User: What is the starting design, and how does it sit on its target?

Target, a bacterial ArsR-type helix-turn-helix protein: MYTTPDLQLIPETAAVFSNAARLGILERLMTGPCIVGDLVQSTGLEQAVISKQLGLLRSAGLLVCQAQGRCREYRLAHPEAVASALSALSILGEAVASNLRDCPKRTVRKTRTGQSSKEVLP

Starting minibinder: SNHLTPEQEERARELLAEQRELRRMLAEELAKMPPGAPLEEWSPRAREIMRQFWRSMRKYVEILEQLQ

A model of the two together, with the target as the first chain:
């Protein structure tokens, strides 16, 4: 059991959800364990990109791997906790989007020069 | 630049609404299983809902990545 608050782990685990390539890898892992070749095929990304993302996911504690013959087989760790985290992020995204819509004057528009706040989500 | 097009904004809204429904469906399925069940013990329906949830979030993040 961690002795630190879960919030101290958020930077690494939250960063997982900010990258579409990593989310695609996690999407594929829901159909079962896989090797890098399966991920190349399902995502269309180069193997080097996928290997880097797998390293990041493993370092964040979201994957486990084991030798399977001459390959490493990857699986999703902690699926119920990951489901809870994904749900929480989805709720937050929806709430933030609603808040920005409810305050249209919040954006002091300076004609898209980058000097004003912008709506990031609908 | 830093704006969603109207088309991107509409797609983002649809994905968020989809995620709301997927959250409800997933909670229903997980309530039918023992707490802490490993993924291989999840029902096929729960796994498929979770996969769709990941896909929906991925598509959402892809839209946001186009702003960068």
């Amino acid at each position: 059991m961690y002795t630190t608050p879960d919030l101290q782990l958020i930077p690494e685990t939250a960063a997982v959800f900010s990258n579409a390539a990593r989310l695609g890898i996690l999407e594929r892992l829901m159909t079962g364990p896989c090797i890098v070749g399966d991920l190349v095929q399902s995502t269309g990304l180069e193997q080097a990109v996928i290997s880097k993302q797998l390293g990041l996911l493993r370092s964040a504690g979201l994957l486990v791997c084991q030798a399977q013959g001459r390959c490493r087989e990857y699986r999703l760790a902690h699926p119920e906790a990951v489901a809870s985290a994904l749900s929480a992020l989805s709720i937050l995204g929806e709430a933030v989007a609603s808040n920005l819509r409810d305050c249209p004057k919040r954006t002091v528009r300076k004609t898209r020069t980058g000097q004003s706040s912008k709506e990031v989500l609908p | 630049s830093n704006h969603l097009t109207p088309e991107q904004e509409e797609r983002a809204r649809e994905l968020l609404a989809e995620q709301r429904e997927l959250r409800r469906m997933l909670a229903e399925e997980l309530a039918k299983m023992p707490p802490g069940a490993p993924l291989e013990e999840w029902s096929p329906r729960a796994r498929e809902i979770m996969r769709q949830f990941w896909r929906s979030m991925r598509k959402y993040v892809e839209i946001l990545e186009q702003l960068q």

Expert: The binder's second helix covers a greasy target patch around Leu23, Met30 and Leu86, with target Glu27 alongside. Its first helix meets target Ser90 and Glu94, and the connecting loop reaches target Pro79 and Glu80. Every structure and binding effect here is a computational prediction, not a measurement. Each round edits the baseline, the best binder so far.

User: Binder Gln66 has no steady target contact. What does glutamine 66 to glutamate do to affinity?

Expert: It raises predicted affinity and joins the baseline. Glu66 makes no steady contact either, so the interface doesn't explain the gain.

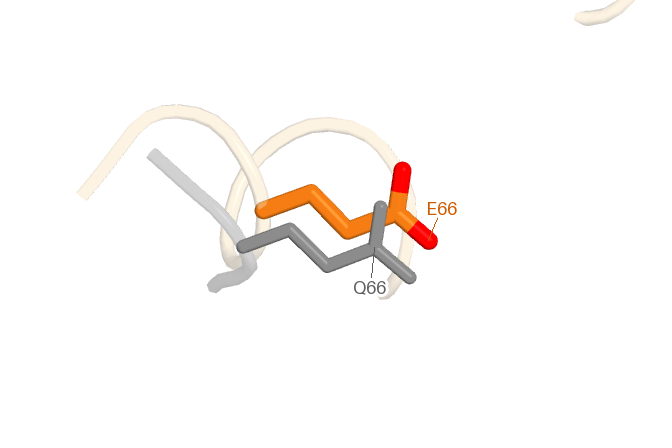
Glutamine 66 to glutamate, with no target residue near enough to draw; close-ups show old side chains gray, new ones orange and target residues blue. The close-ups each come from a single predicted structure, whose polar contacts are dashed; the discussion ignores those that don't recur across predictions.

User: Arg58 packs against target Ala20 and Leu23 and salt-bridges Glu27; Tyr60 grazes target Gly93. Which way does binding move with arginine 58 to glutamate plus tyrosine 60 to tryptophan?

Expert: Downward, by prediction, so the baseline stays. Trp60 reaches target Gly93 and Ala97, but Glu58 faces Glu27 with a like charge. That repulsion plausibly outweighs the added packing.

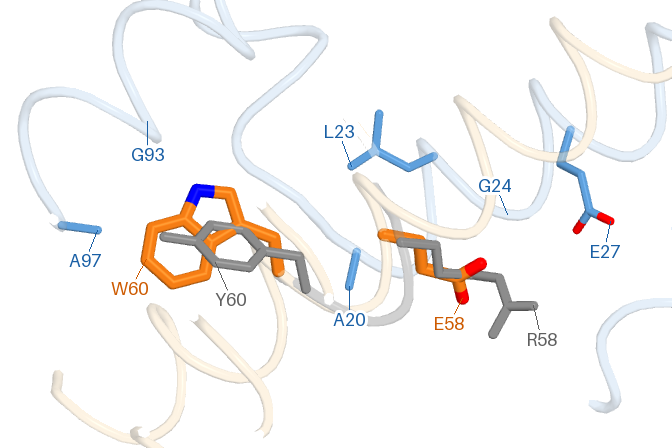
Arginine 58 to glutamate and tyrosine 60 to tryptophan, near target Glu27, Gly93 and Ala97.

User: Arg23 touches target Ser87 and Ile91, hydrogen-bonds Ser90 and salt-bridges Glu94; Leu39 rests on target Met30 and Pro79. Up, down or flat for arginine 23 to phenylalanine with leucine 39 to valine?

Expert: Far down in the prediction, with no reliable placement for the binder. Phenylalanine cannot replace those polar bonds and valine is shorter, so either could be responsible.

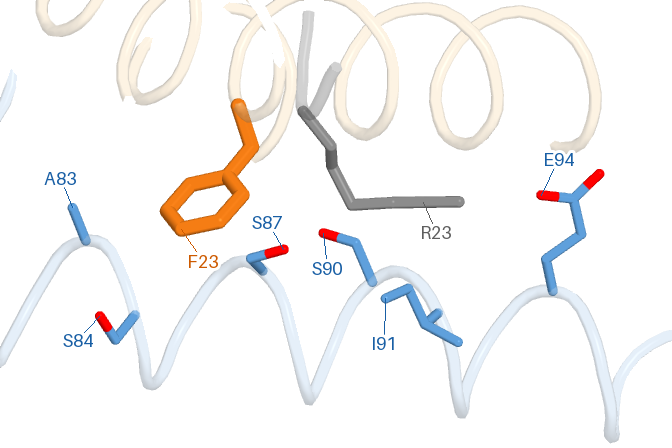
Arginine 23 to phenylalanine, near target Ser90 and Glu94.

User: Phe53 lies across target Leu86, Ser87 and Ser90. Would you keep phenylalanine 53 to leucine?

Expert: Drop it; predicted binding suffers. Leu53 retains only target Leu86, suggesting this surface needs the broad ring to cover it.

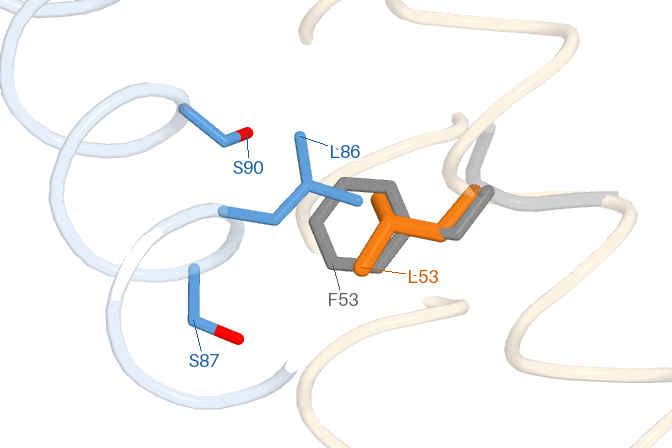
Phenylalanine 53 to leucine, beside target Leu86, Ser87 and Ser90.

User: At those same positions, facing target Leu86 and Glu27, does phenylalanine 53 to glycine with arginine 58 to tryptophan gain or lose affinity?

Expert: It loses a great deal of predicted affinity, and its placement becomes uncertain. Removing both ring and charge may be why; glycine also tends to loosen helices.

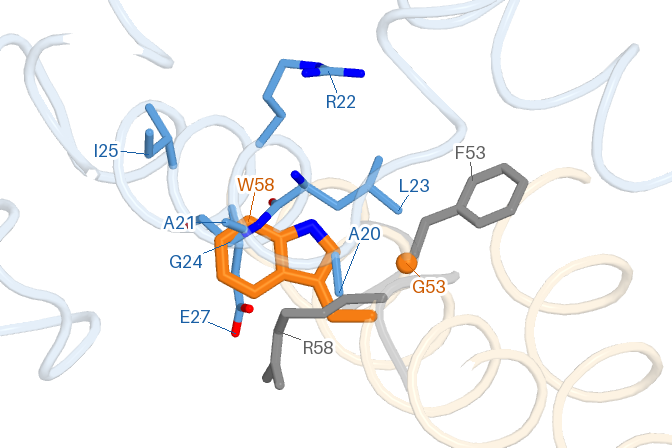
Phenylalanine 53 to glycine and arginine 58 to tryptophan, overlaid on the baseline pose near target Leu23 and Glu27.

User: Ala12 has no steady contact, and Leu26 skims target Ala83. Would alanine 12 to methionine with leucine 26 to tyrosine destabilise the complex?

Expert: No, the complex is predicted to be more stable, and both join the baseline. Tyr26 packs against target Ala83, binder Leu30 reaches target Glu80, and Met12 makes no steady contact. The credit can't be divided from this round.

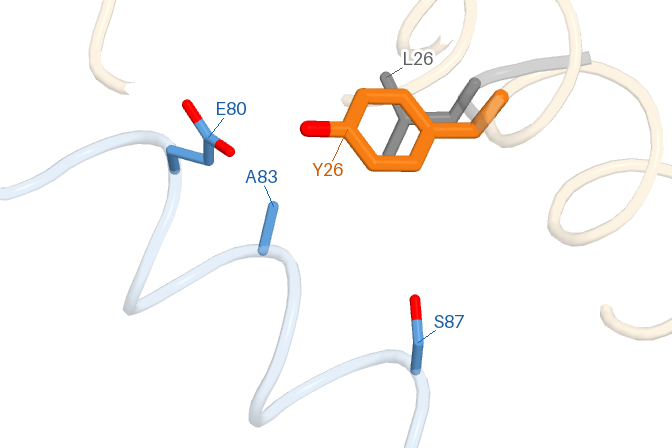
Leucine 26 to tyrosine, near target Glu80 and Ala83.

User: Trp54 touches target Phe17, Leu23, Leu26, Glu27, Met30, Val82 and Leu86. What does tryptophan 54 to isoleucine do to affinity?

Expert: It raises predicted affinity greatly and enters the baseline. Ile54 gives up target Phe17 and Val82 but keeps the rest. Perhaps a compact hydrophobic side chain seats more comfortably here, though the contacts alone don't explain the gain.

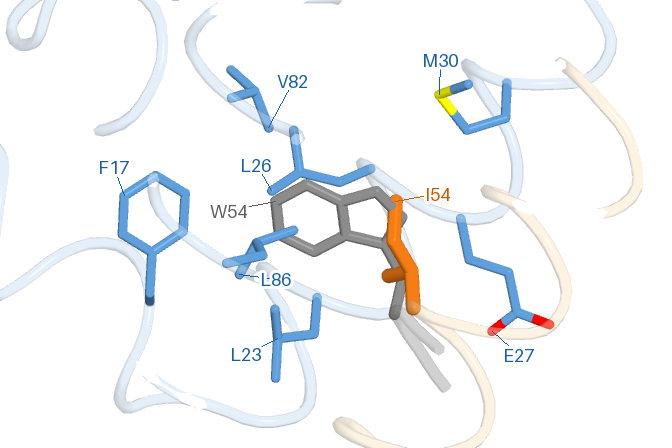
Tryptophan 54 to isoleucine, among target Leu23, Leu26, Met30 and Leu86.

User: Loop residue Ala37 brushes target Pro79 and Glu80. Which direction does binding take with alanine 37 to glutamate?

Expert: Steeply downward, as modelled. Glu37 finds no steady partner, binder Gly36 loses its backbone hydrogen bond to target Glu80, and binder Leu39 leaves target Met30. Repulsion from Glu80 may displace the loop.

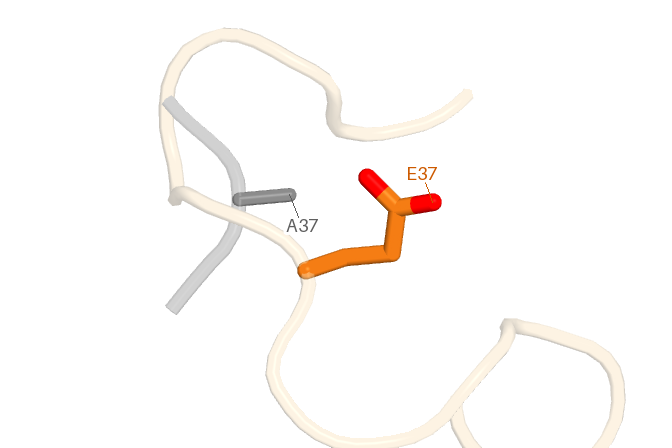
Alanine 37 to glutamate, with the old binder overlaid on the new pose and no target residue near enough to draw.

User: Leu4 has no steady contact, and Tyr26 sits on target Ala83. Up, down or flat for leucine 4 to proline with tyrosine 26 to leucine?

Expert: Up, by prediction, and both enter the baseline. Pro4 makes no steady contact, Leu26 only skims target Ala83, and binder Met50 regains target Val82. The tyrosine seems dispensable, hinting that Met12 mattered earlier, but the cause remains unclear.

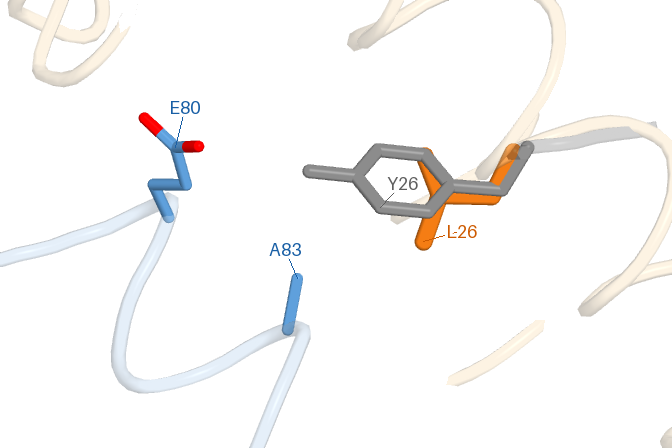
Tyrosine 26 to leucine, near target Glu80 and Ala83.

User: Phe53 still covers target Leu86, Ser87 and Ser90, and Arg58 pairs with target Glu27. Keep or drop phenylalanine 53 to threonine with arginine 58 to tryptophan?

Expert: Drop it; predicted binding suffers badly. Thr53 holds only target Leu86. Trp58 packs against target Ala20, Leu23 and Gly24 and hydrogen-bonds Ala20's backbone, which apparently cannot offset the missing ring and salt bridge.

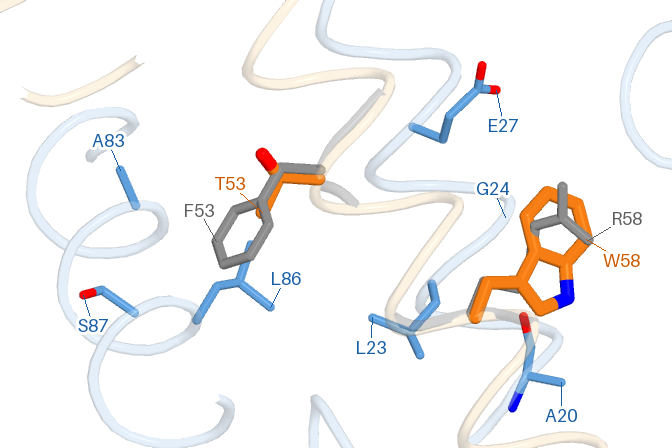
Phenylalanine 53 to threonine and arginine 58 to tryptophan, near target Ala20, Glu27 and Leu86.

User: Arg47 hydrogen-bonds the backbone of target Met30. Does arginine 47 to leucine, together with arginine 58 to tryptophan opposite target Glu27, gain or lose affinity?

Expert: It loses heavily in predicted affinity. Leu47 cannot make that hydrogen bond, and Trp58 sits as before, without a salt bridge. Both losses may contribute.

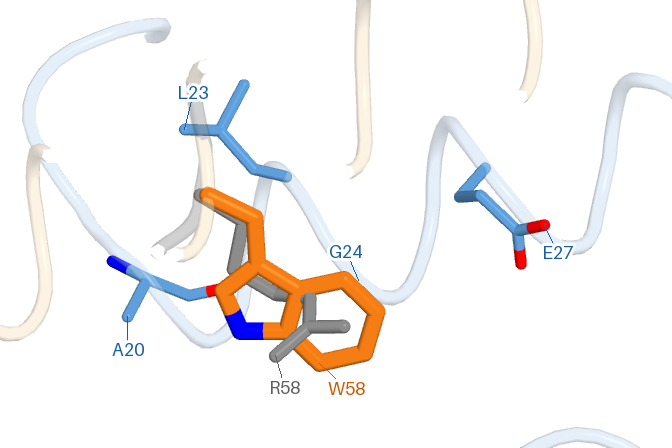
Arginine 58 to tryptophan, beside target Ala20, Leu23, Gly24 and Glu27.

User: With Ala37 near target Glu80 and Arg58 paired to target Glu27, would alanine 37 to tyrosine plus arginine 58 to glutamate destabilise the complex?

Expert: Yes, severely, by prediction; no dependable pose emerges. Loop crowding and charge repulsion are both plausible causes.

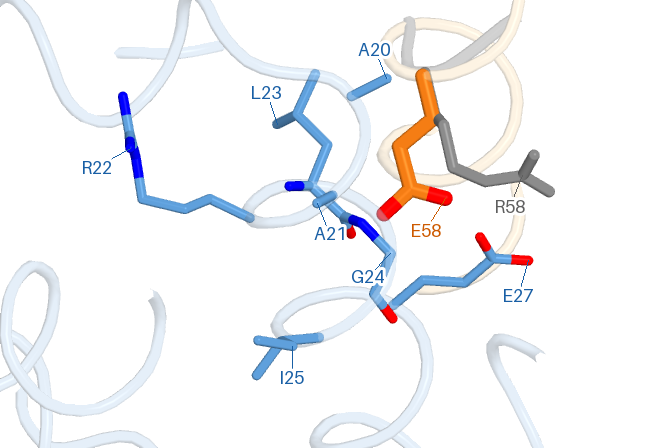
Arginine 58 to glutamate, overlaid on the baseline pose near target Leu23 and Glu27.

User: Pro34 and Pro35 just graze target Glu80. What do proline 34 to glutamate and proline 35 to lysine do to affinity?

Expert: They leave predicted affinity about the same, so the baseline stands. Glu34 has no steady contact and Lys35 only grazes target Glu80, suggesting these side chains contribute little.

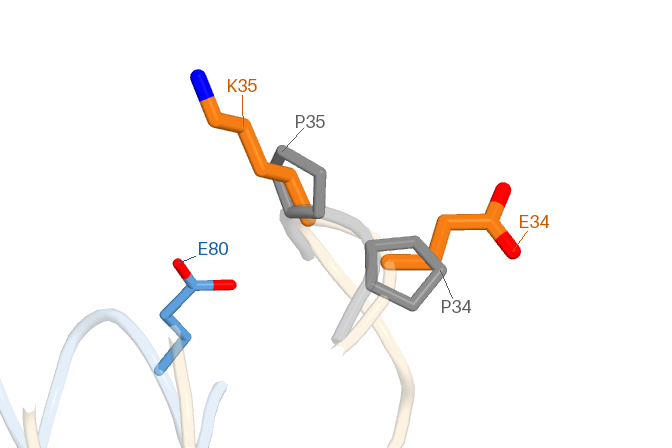
Proline 34 to glutamate and proline 35 to lysine, near target Glu80.

User: Arg55 leans on target Glu27; Glu65 touches target Ala20 and hydrogen-bonds its backbone. Which way does binding go with arginine 55 to leucine plus glutamate 65 to serine?

Expert: Downward, as computed. Leu55 still touches target Glu27 but carries no charge, while Ser65 loses Ala20, probably being too short.

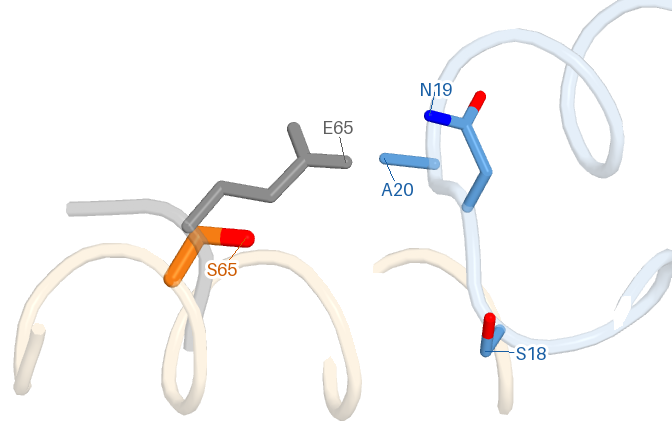
Glutamate 65 to serine, near target Asn19 and Ala20.

User: Met57 packs against target Leu86 and Ser90. Up, down or flat for methionine 57 to glycine, again with glutamate 65 to serine opposite target Ala20?

Expert: Down in the prediction. Gly57 scarcely reaches target Leu23, and Ser65 again lacks a partner. Both declines share the serine, casting suspicion on it, though lost methionine packing could matter too.

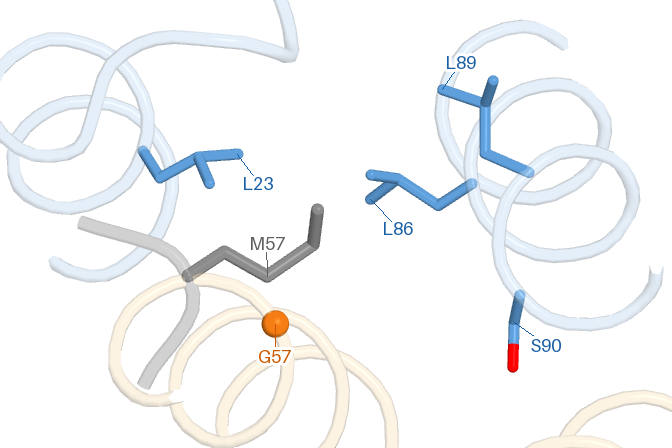
Methionine 57 to glycine, near target Leu23, Leu86 and Ser90.

User: Arg51 packs against target Glu27 and Met30 and salt-bridges Glu27. Would you keep arginine 51 to asparagine?

Expert: Drop it; predicted binding falls sharply. Asn51 only brushes those residues and target Thr31, while binder Gln19 loses its hydrogen bond to target Ser90. Asparagine may lack the reach, the charge or both.

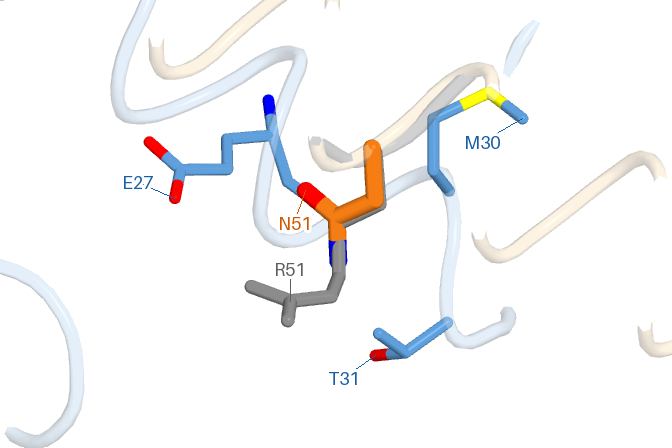
Arginine 51 to asparagine, near target Glu27, Met30 and Thr31.

User: From those same contacts, does arginine 51 to lysine gain or lose affinity?

Expert: Neither; predicted affinity is about unchanged, and the baseline keeps arginine. Lys51 holds target Met30 without the salt bridge, so a long, positive side chain seems sufficient.

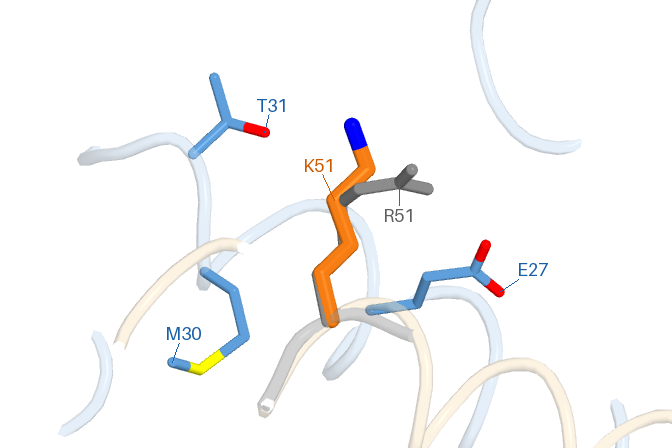
Arginine 51 to lysine, near target Glu27, Met30 and Thr31.

User: Arg20 salt-bridges target Glu94. Would arginine 20 to histidine destabilise the complex?

Expert: No, predicted stability stays similar, and the baseline stands. His20 packs against target Glu94 and hydrogen-bonds it, apparently an adequate substitute.

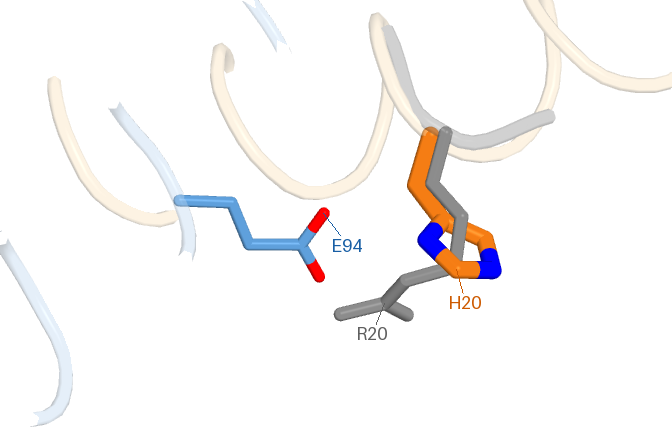
Arginine 20 to histidine, beside target Glu94.

User: Arg20 still pairs with target Glu94, and Glu62 touches target Ala20. What does arginine 20 to lysine with glutamate 62 to glutamine do to affinity?

Expert: It leaves predicted affinity roughly alone, so neither is adopted. Lys20 preserves the salt bridge, while Gln62 only skims target Ala20, a contact that seems minor.

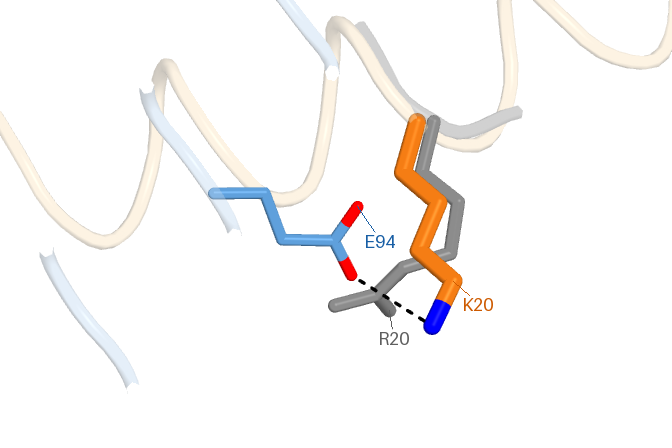
Arginine 20 to lysine, beside target Glu94.

User: Which design comes out best overall?

Expert: The baseline from round nine, predicted to bind far better than the start. It carries leucine 4 to proline, alanine 12 to methionine, tryptophan 54 to isoleucine and glutamine 66 to glutamate.

Final binder: SNHPTPEQEERMRELLAEQRELRRMLAEELAKMPPGAPLEEWSPRAREIMRQFIRSMRKYVEILEELQ

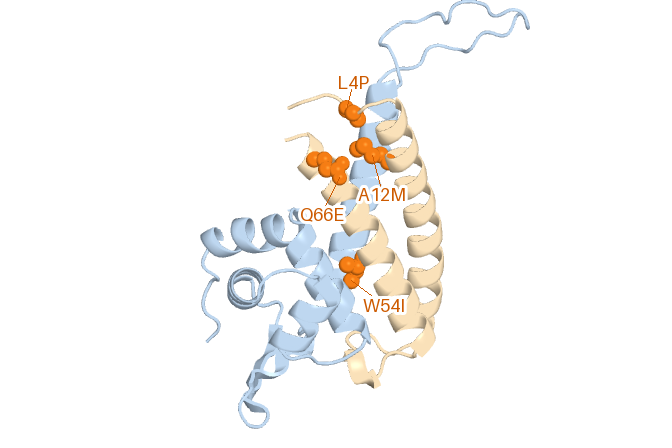
The final complex, with the target pale blue, the binder pale orange and side chains that differ from the start as orange spheres.

User: What does this target want from a binder?

Expert: The predictions favor a fitted hydrophobic centre: isoleucine over tryptophan at binder position 54, against target Leu23, Leu26, Met30 and Leu86, with phenylalanine's broad ring at 53. Near target Glu27, they favor arginine or lysine at binder 51 and arginine at 58. Binder position 20 accepts arginine, lysine or histidine opposite target Glu94.

Binder Arg23, Leu39, Arg47, Met57 and Glu65 also look worth preserving, although they, like Arg58, are only ever changed alongside another residue. The predictions disfavor shrinking binder positions 51 or 53, and placing acids at 37 or 58, next to the target's own glutamates.